# A nanobody against a DUF2493 domain-containing protein from *Nocardia pulmonis*

Target, a DUF2493 domain-containing protein: MNGYRLVIFMGTRINHLRLRRVVVAELEREQALAHEAAKALFVAVGDCPSGVDGYVRGWCAAHLARSDWRVFEADWARYGRAAGPIRNRAMCRAYSDADTAVGLPSSWDRALSKGTWDCLDAADELGLPTRVIGPEVWR

Starting nanobody, numbered sequentially along the chain: EVQLVESGGGLVQAGGSLGLSCSASGLTSPSPLTGWYRQAPGKQREFVARINIIGRTKYADTVKGRFTISRDNAKNTVYLQMNSLKPEDTAVYYCSSLTSSAEEYWGQGTLVTVSS

Predicted structure:
Amino acid sequence: MNGYRLVIFMGTRINHLRLRRVVVAELEREQALAHEAAKALFVAVGDCPSGVDGYVRGWCAAHLARSDWRVFEADWARYGRAAGPIRNRAMCRAYSDADTAVGLPSSWDRALSKGTWDCLDAADELGLPTRVIGPEVWR
Amino acid sequence: EVQLVESGGGLVQAGGSLGLSCSASGLTSPSPLTGWYRQAPGKQREFVARINIIGRTKYADTVKGRFTISRDNAKNTVYLQMNSLKPEDTAVYYCSSLTSSAEEYWGQGTLVTVSS
Repeated sequence: MNGYRLVIFMGTRINHLRLRRVVVAELEREQALAHEAAKALFVAVGDCPSGVDGYVRGWCAAHLARSDWRVFEADWARYGRAAGPIRNRAMCRAYSDADTAVGLPSSWDRALSKGTWDCLDAADELGLPTRVIGPEVWR
Repeated sequence: EVQLVESGGGLVQAGGSLGLSCSASGLTSPSPLTGWYRQAPGKQREFVARINIIGRTKYADTVKGRFTISRDNAKNTVYLQMNSLKPEDTAVYYCSSLTSSAEEYWGQGTLVTVSS
């Protein structure tokens, strides 16, 4: 068996200083859970330049070996407006046996945070355990 | 260009064993997910087994306990060890790889025939 705790992160594109603190806290929580189990942390995350994806990638680059995290890229040139959803489903499919998926939407109203809820729906369809951190924590 | 090449197919008697390989070229990093599928004549392609980059696996119920998937990231190769083979395992076996840019590649397939 491998020695990883595997976690997928997903969330809003909104940049916010309190959101960054929450994302870092959640990453530290997952790292502590991995270390308590004598495992390393492996993180999967999207390539959105801002918001949760950006904060997660920044933290991973500073705190993890490059082999311990993977970015899934949206191909806008090929898929246009469908690129994000296609990337989200590929990420969840590749890691459908993740220990958890952590989502940070900008709203409990799914219409106001469509990208994040699409990713959470992809995780749910695959039976991934999910944790949703509501916007009231940081907005 | 990513290319997947399966090898190891052949004819084997029921109860026997056979090992398949899927070698990838053109990848810039190890694939997040590689899987084996099979297609018998006149049937739809079906899932057999998959393995992700950190070595976690999943199997179809029909092969669980008899087949083992593994990977060697240094060689960009994924293996399928098939034990206790049955005539119903007869099929063309395909490997498939999903990249981190959501591209899916398929090999040409390798035929496995299990005779009784």

Every structure and every outcome described here is a model's prediction; nothing was measured in the laboratory.

## Round 1: serine in place of Leu33

This mutation in CDR1 was computed to be unfavorable, and the starting design remained the incumbent. Leu33 of the binder had rested against the target's Arg93 and Ala94, which lie on a helix. Ser33 kept only Ala94. Elsewhere, the binder's Pro32 gained contact with the target's Tyr95, and its Arg50 formed a salt bridge with Asp97, yet these gains did not make up the difference. The likely reason is that serine, being smaller and polar, gave up hydrophobic contact that leucine had supplied.

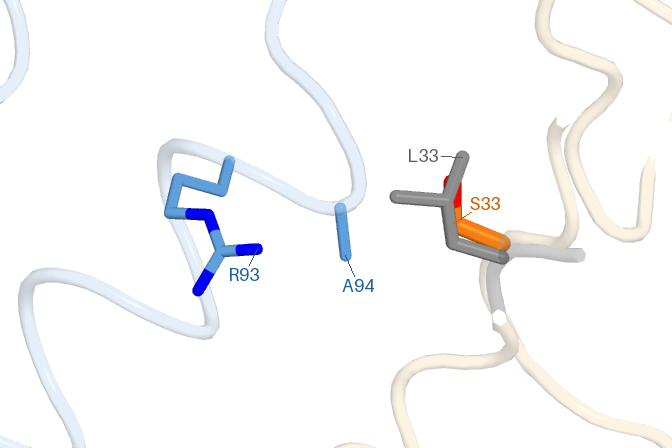
Serine in place of the binder's Leu33, with the old side chain in gray, the new one in orange, and the target's Arg93 and Ala94 in blue. Each close-up shows one of several predicted models, with close polar atoms joined by dashes; the discussion ignores those that don't recur across predictions.

## Round 2: valine in place of Pro32, alanine in place of Ser100

Together, these mutations in CDR1 and CDR3 came out level with the incumbent in the prediction, so the incumbent stayed. Pro32 had touched the target's Phe72; Val32 reached Arg70, Phe72 and Ala94. Ala100 kept the contact with Phe72 and the backbone-to-backbone hydrogen bond with Glu73, but lost Ser100's contact with Arg70. Two further contacts disappeared: the hydrogen bond from Pro30's backbone to Arg70, and Ile53's contact with Phe42. Gains and losses may have roughly cancelled, though the pair cannot show what either mutation did alone.

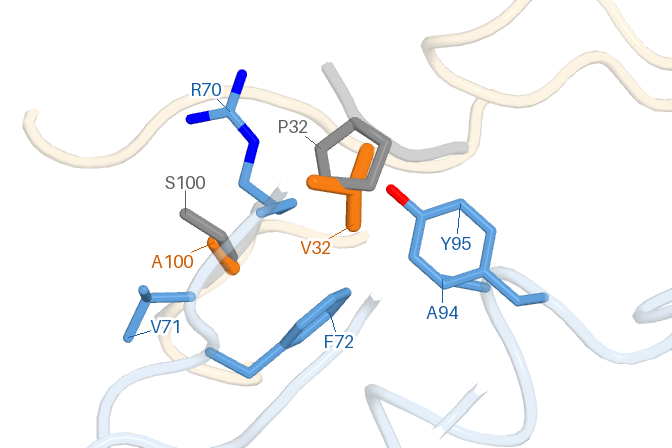
Valine in place of Pro32 and alanine in place of Ser100, near the target's Arg70, Val71, Phe72, Ala94 and Tyr95.

## Round 3: valine in place of Ile54, threonine in place of Ser101

This pair, in CDR2 and CDR3, outperformed the incumbent in silico and became the new incumbent. Ile54 had sat against the target's Tyr4, Leu6 and Phe42. The slightly smaller Val54 held on to Tyr4 and Phe42 but let go of Leu6. At position 101, serine had only grazed Glu73, and threonine did little more, coming near Glu73 and Tyr79. On paper the interface lost a contact, so the contacts do not explain the improvement, and neither mutation can be given the credit.

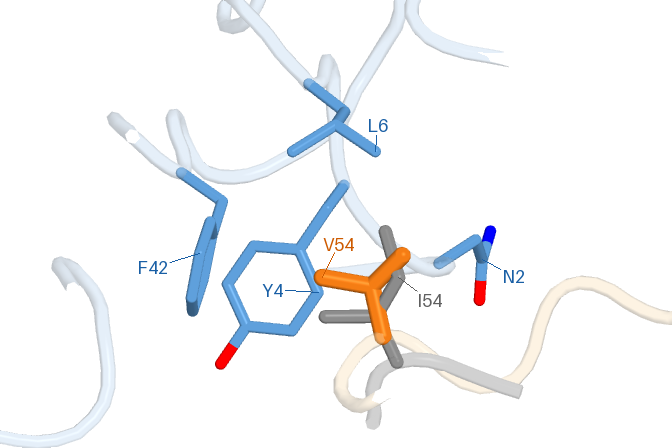
Valine in place of Ile54, beside the target's Asn2, Tyr4, Leu6 and Phe42.

## Round 4: valine in place of Leu33, glycine in place of Arg56

The double mutant was computed to be unfavorable, and the incumbent from round 3 was kept. In CDR1, Val33 retained Ala94 but lost Arg93, just as serine had. In CDR2 the change was more drastic. The side chain of Arg56 had made hydrogen bonds to the backbone of the target's Tyr4 and Asp97, lain against Leu6 and Asp97, and formed a salt bridge with Asp99. Gly56 was left with slight contact to Asp97. The binder's Leu98 also lost Ala94. Glycine has no side chain to carry a charge, which probably contributed, but the two mutations were not separated.

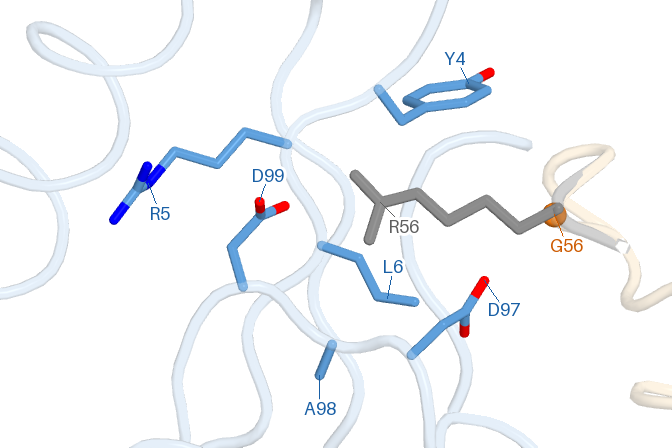
Glycine in place of Arg56, near the target's Tyr4, Arg5, Leu6, Asp97, Ala98 and Asp99.

## Round 5: tryptophan in place of Pro32, methionine in place of Leu33

These neighboring CDR1 mutations fell far behind the incumbent in the prediction, so it stayed in place. Before the change, Pro32 met the target's Phe72, and Leu33 met Arg93 and Ala94. Afterwards the model could not place the binder with any certainty, so there are no new contacts to compare. Tryptophan is much larger than proline, or than the valine tolerated in round 2, and its bulk may have been hard to accommodate. Methionine changed at the same time, however, so the blame cannot be assigned.

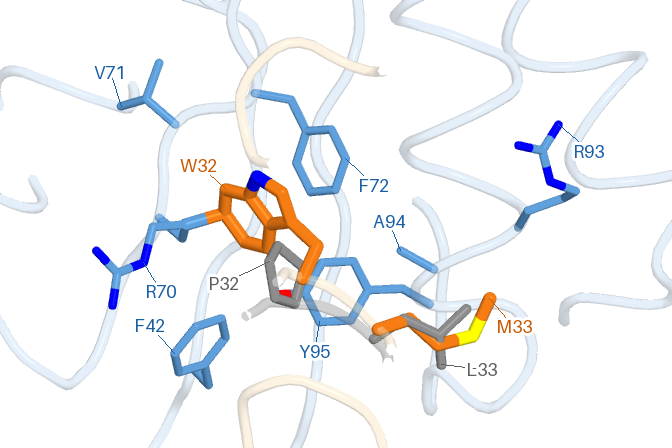
Tryptophan in place of Pro32 and methionine in place of Leu33, near the target's Phe42, Arg70, Val71, Phe72, Arg93, Ala94 and Tyr95.

## Round 6: leucine in place of Ile53, asparagine in place of Ser100

With this pair, in CDR2 and CDR3, the design came out ahead in the prediction and replaced the incumbent. Leu53 kept Ile53's contacts with the target's Phe42 and Tyr95 and added Arg70. Asn100 gave up Ser100's contact with Arg70, but kept Phe72 and the backbone-to-backbone hydrogen bond with Glu73. Its side chain also made a new hydrogen bond to the backbone of Val71. Glu103 gained contact with Arg78, while Leu98 lost Arg93 and Ala94. Asparagine's polar side chain suits a partner such as exposed backbone, which may have helped, but the mutations were tested only together.

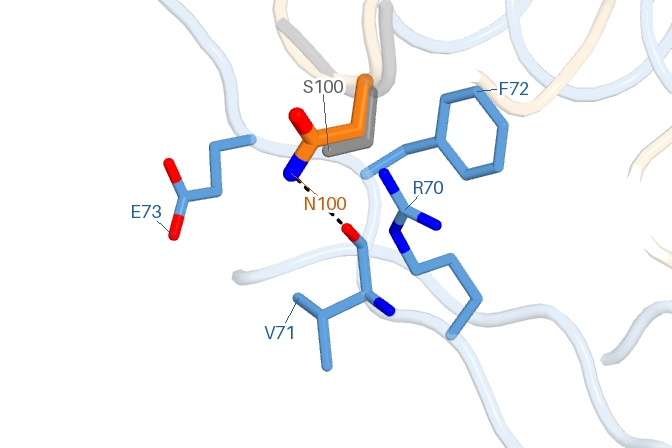
Asparagine in place of Ser100, near the target's Arg70, Val71, Phe72 and Glu73.

## Round 7: leucine in place of Thr99

This single CDR3 mutation was computed to be favorable, and the incumbent changed again. Position 99 was hardly involved with the target: threonine had come only marginally near Phe72, and so did leucine. The differences lay next door. Leu98 regained contact with the target's Arg93, and Glu103 no longer sat close to the like-charged Asp75. Easing that repulsion may have helped, but Leu99's own contacts do not account for the result.

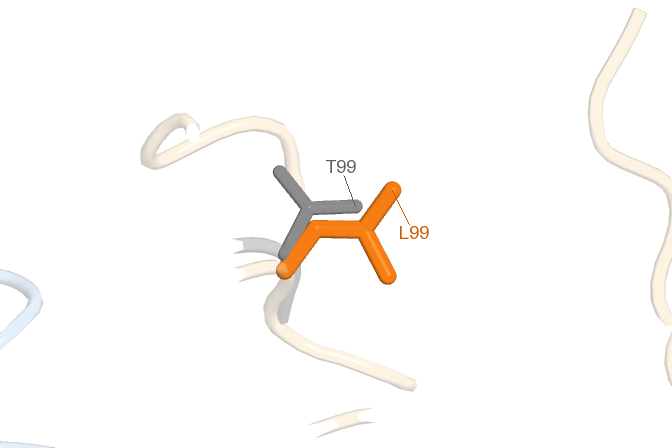
Leucine in place of Thr99, with no target residue close enough to be drawn.

## Round 8: leucine in place of Ser29

On its own, this CDR1 mutation severely underperformed the incumbent in silico, and the incumbent was retained. The side chain of Ser29 had hydrogen-bonded to the target's Arg70, and Leu29 made no lasting contact with the target at all. The neighboring hydrogen bond from Pro30's backbone to Arg70 went too. Leucine's hydrocarbon side chain cannot form hydrogen bonds, which fits the loss at position 29.

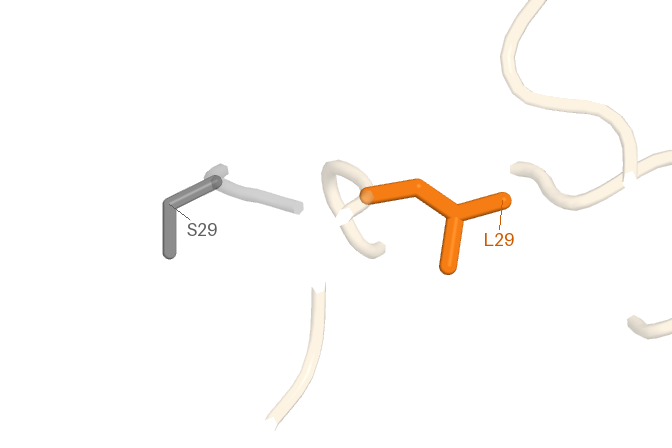
Leucine in place of Ser29, with the old binder laid onto the new pose and no target residue close enough to be drawn.

## Round 9: leucine in place of Ser29, methionine in place of Thr34

The same Leu29, now joined by a second CDR1 mutation, was predicted to do about as well as the incumbent, which stayed. This time Leu29 lay against the target's Arg70, replacing Ser29's hydrogen bond with a different kind of contact. Position 34 had no steady contact with the target either before or after, and Leu53 lost its contact with Arg70. Compared with round 8, Met34 appears to have offset most of the predicted harm of Leu29. Since it did so without touching the target, the contacts do not say how.

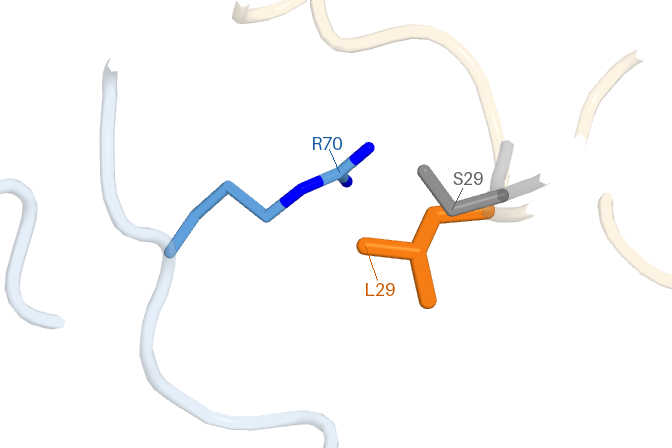
Leucine in place of Ser29 in the variant that also carries Met34, near the target's Arg70.

## Round 10: lysine in place of Arg56

This CDR2 mutation was computed to be highly unfavorable, and the incumbent held. Lys56 kept the positive charge and, with it, the salt bridge to the target's Asp99, as well as a hydrogen bond to the backbone of Asp97 and contact with that residue. It lost Arg56's hydrogen bond to the backbone of Tyr4 and its contact with Leu6. The binder's Asn52 also lost its hydrogen bond to Asp97. Positive charge alone therefore seems not to be enough here; arginine's larger, multiply hydrogen-bonding end group probably matters as well.

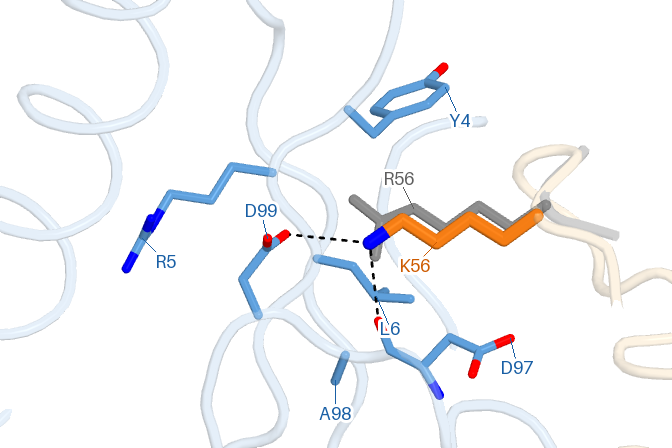
Lysine in place of Arg56, near the target's Tyr4, Arg5, Leu6, Asp97, Ala98 and Asp99.

## Round 11: leucine in place of Asn52, aspartate in place of Leu53

The two CDR2 mutations together outperformed the incumbent in silico, and the double mutant took its place. Asn52 had touched the target's Tyr95 and hydrogen-bonded to Asp97; Leu52 had only loose contacts around Leu6, Ala94, Tyr95 and Asp97. Leu53 had lain against Phe42 and Arg70. Asp53 instead formed a salt bridge with Arg70 and a hydrogen bond with Tyr95, which it also touched.

Around them, Arg56 gained a salt bridge with Asp97 in place of its looser contact there, and Leu98 regained Ala94. Ser29 lost its hydrogen bond to Arg70, and Arg50 lost one to Ser96. Aspartate's negative charge suits Arg70, a plausible source of the gain, though Leu52 arrived alongside it.

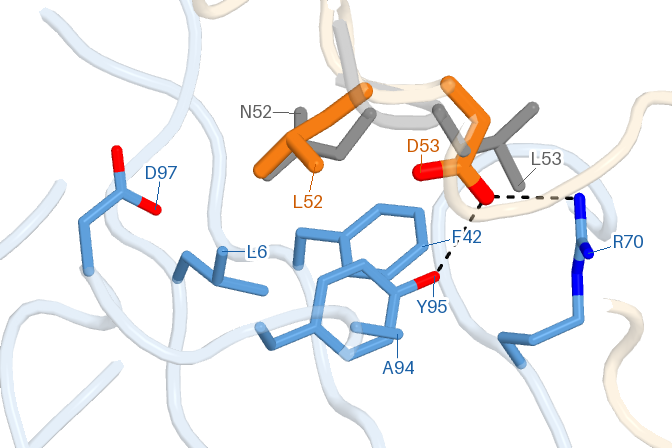
Leucine in place of Asn52 and aspartate in place of Leu53, near the target's Leu6, Phe42, Arg70, Ala94, Tyr95 and Asp97.

## Round 12: asparagine in place of Arg50, arginine in place of Asp53

This CDR2 pair came out far behind in the prediction, leaving the incumbent from round 11 in place. Arg50 had formed a salt bridge with the target's Asp97, and Asp53 had held Arg70 and Tyr95. The model found no binding arrangement it could trust for the variant. Both mutations removed a favorable charge pairing, and Arg53 would bring positive charge toward the positive Arg70. That is a reasonable explanation for the pair, but not a verdict on either member.

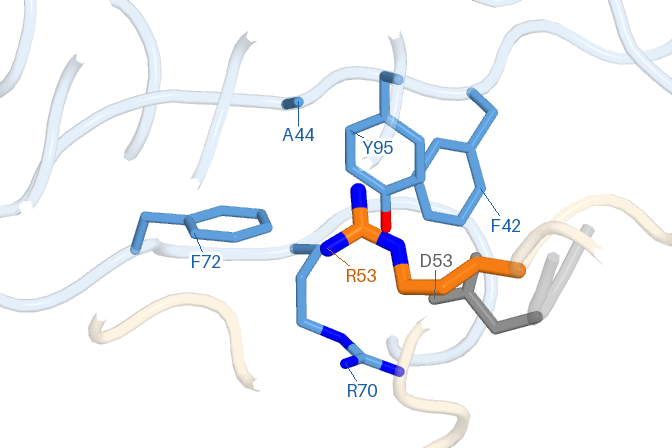
Arginine in place of Asp53, with the variant laid onto the earlier design's pose near the target's Phe42, Ala44, Arg70, Phe72 and Tyr95.

## Round 13: glutamine in place of Asp53, glycine in place of Leu98

These mutations, in CDR2 and CDR3, were jointly computed to be highly unfavorable, and the incumbent remained. Asp53 had supplied the salt bridge with the target's Arg70 and the hydrogen bond with Tyr95, while Leu98 had nestled against Ala90, Arg93 and Ala94. Again the model settled on no reliable pose. Glutamine is polar but uncharged, and glycine lacks leucine's hydrophobic side chain, so either could have done damage.

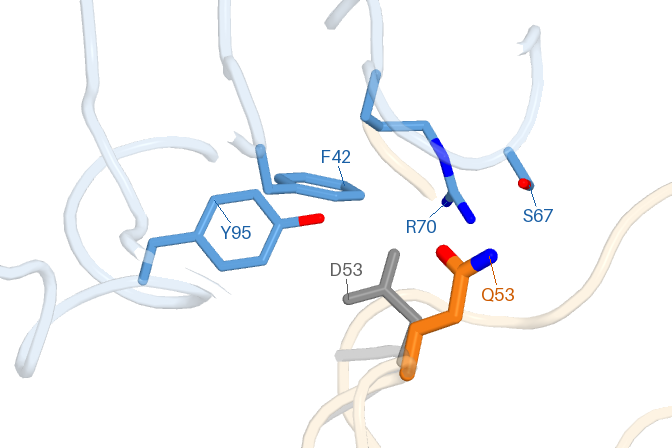
Glutamine in place of Asp53, with the variant laid onto the earlier design's pose near the target's Phe42, Ser67, Arg70 and Tyr95.

## Round 14: isoleucine in place of Arg56, proline in place of Leu98

Another pairing of CDR2 with CDR3, this one greatly underperformed in silico, and the incumbent was unchanged. Arg56 was by now making salt bridges with both Asp97 and Asp99 of the target, hydrogen-bonding to the backbone of Tyr4 and Asp97, and touching Leu6. Leu98 still covered Ala90, Arg93 and Ala94. The variant's position on the target could not be predicted with confidence. Isoleucine cannot replace arginine's charge, a likely part of the problem, but proline's share is unknown.

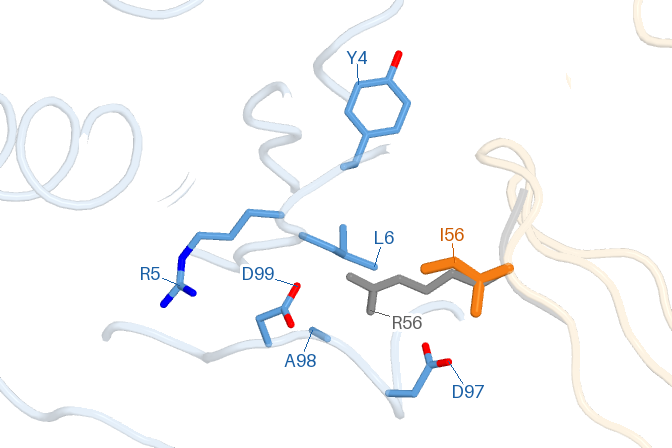
Isoleucine in place of Arg56, with the variant laid onto the earlier design's pose near the target's Tyr4, Arg5, Leu6, Asp97, Ala98 and Asp99.

## Round 15: aspartate in place of Asn100

This CDR3 mutation made essentially no difference in the prediction, and the incumbent was kept. Both side chains touched the target's Arg70 and Phe72, and both variants kept the backbone-to-backbone hydrogen bond with Glu73. What changed was the polar partner: Asn100's side chain had hydrogen-bonded to the backbone of Val71, whereas Asp100 formed a salt bridge with Arg70. One favorable interaction seems to have been exchanged for another of similar predicted worth.

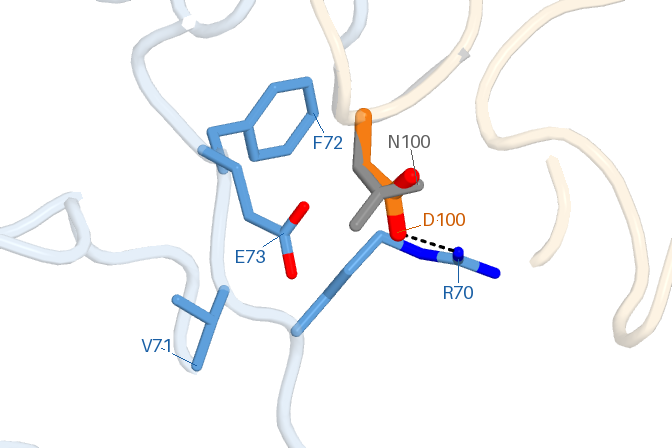
Aspartate in place of Asn100, near the target's Arg70, Val71, Phe72 and Glu73.

## Round 16: valine in place of Thr101, lysine in place of Glu104

The two CDR3 mutations were together computed to be strongly unfavorable, so the incumbent stood. Val101 made somewhat firmer contact with the target's Glu73 than Thr101 had. Glu104, however, had formed a salt bridge with Arg93, and Lys104 had no steady partner. Leu52 gained Tyr95, but Arg56 lost its salt bridge with Asp97, and Leu98 lost Ala90 and Arg93. Replacing a negative side chain with a positive one near Arg93 probably turned attraction into repulsion, although Val101 cannot be cleared.

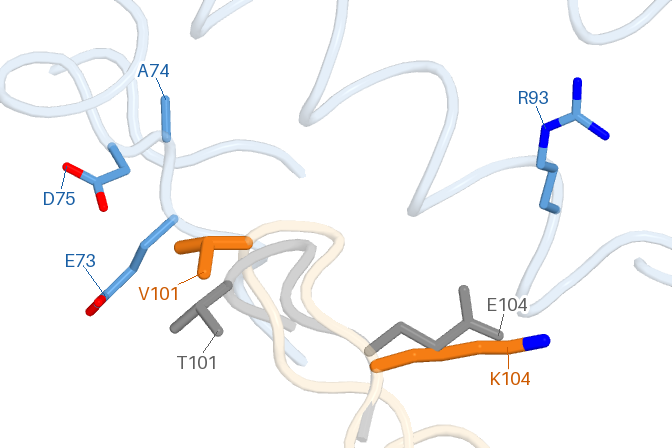
Valine in place of Thr101 and lysine in place of Glu104, near the target's Glu73, Ala74, Asp75 and Arg93.

## Round 17: glycine in place of Asp53

Tested by itself, this CDR2 mutation came out far behind the incumbent in the prediction, and the incumbent was retained. Gly53 made no steady contact with the target, so the salt bridge with Arg70 and both interactions with Tyr95 were gone. Pro32 gained contact with Ala94, which evidently did not compensate. Because nothing else was altered, this round ties the predicted loss to position 53 itself, most simply through the missing charged side chain.

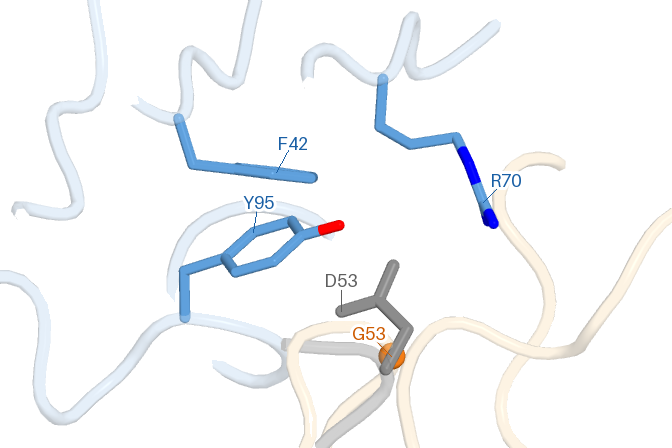
Glycine in place of Asp53, near the target's Phe42, Arg70 and Tyr95.

## Round 18: tyrosine in place of Leu98, serine in place of Thr101

This CDR3 pair underperformed by a wide margin in silico, and the incumbent was left as it was. Leu98 had fitted against the target's Ala90, Arg93 and Ala94; Tyr98 made only faint contact with the last two. Ser101 stayed marginal, near Glu73 and Ala90. Pro32 gained Ala94, but Arg56 lost its salt bridge with Asp97, and Asn100 lost both its contact with Arg70 and its hydrogen bond to the backbone of Val71. Tyrosine is bulkier and more polar than leucine and may not suit this spot, though Ser101 changed too.

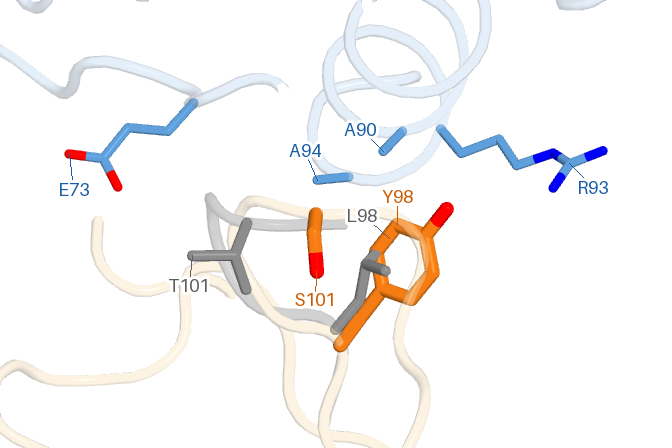
Tyrosine in place of Leu98 and serine in place of Thr101, near the target's Glu73, Ala90, Arg93 and Ala94.

## The final design

The overall best was the design that emerged from round 11. It carried Leu52, Asp53, Val54, Leu99, Asn100 and Thr101, and was predicted to be far better than the starting nanobody, with a confidently modelled interface.

Final nanobody: EVQLVESGGGLVQAGGSLGLSCSASGLTSPSPLTGWYRQAPGKQREFVARILDVGRTKYADTVKGRFTISRDNAKNTVYLQMNSLKPEDTAVYYCSSLLNTAEEYWGQGTLVTVSS

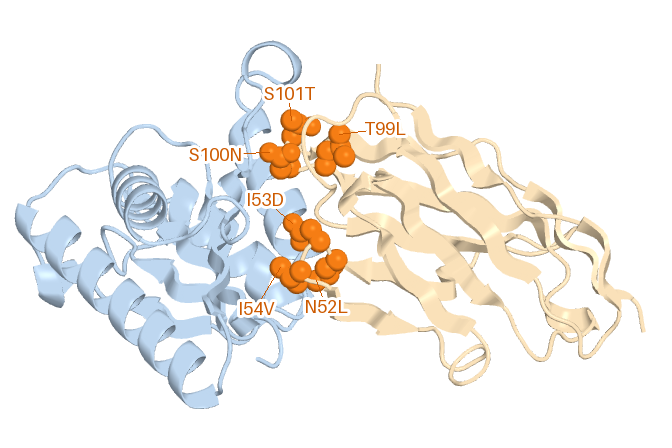
The whole final complex, with the target in pale blue, the binder in pale orange, and the side chains that differ from the start as orange spheres.

## What this target wants from a binder

The predictions favored a binder that matches charge on both sides of the site and places a compact hydrophobic side chain between. Arg56 was the clearest case. It served the target's Asp97, Asp99 and the backbone of Tyr4, and even lysine was predicted to be much worse. Arg50 also paired with Asp97, but its only replacement was tested alongside another mutation.

Negative side chains suited the target's arginines. Asp53 faced Arg70, and in the final design's setting glycine alone was strongly disfavored there. Isoleucine and leucine had served at 53 in earlier designs, so aspartate's value may depend on its surroundings. Glu104 faced Arg93, and the variant with lysine there fared badly, with Val101 as a possible accomplice.

At position 98, leucine covered Ala90, Arg93 and Ala94. Glycine, proline and tyrosine all appeared in much worse variants, though never alone. Leu33 supported the same helix, and serine was predicted to be worse. Position 100 accepted either asparagine or aspartate, and Leu99 helped for reasons its contacts do not reveal. In CDR1, Leu29 was harmful alone but not beside Met34, so neighboring residues deserve attention too.

The predictions therefore advise against removing or reversing the charges that face Arg70, Arg93, Asp97 and Asp99, and against trading Leu33 for a small polar residue. They also urge caution about replacing Leu98 or placing tryptophan at position 32, where the evidence comes only from combined mutations.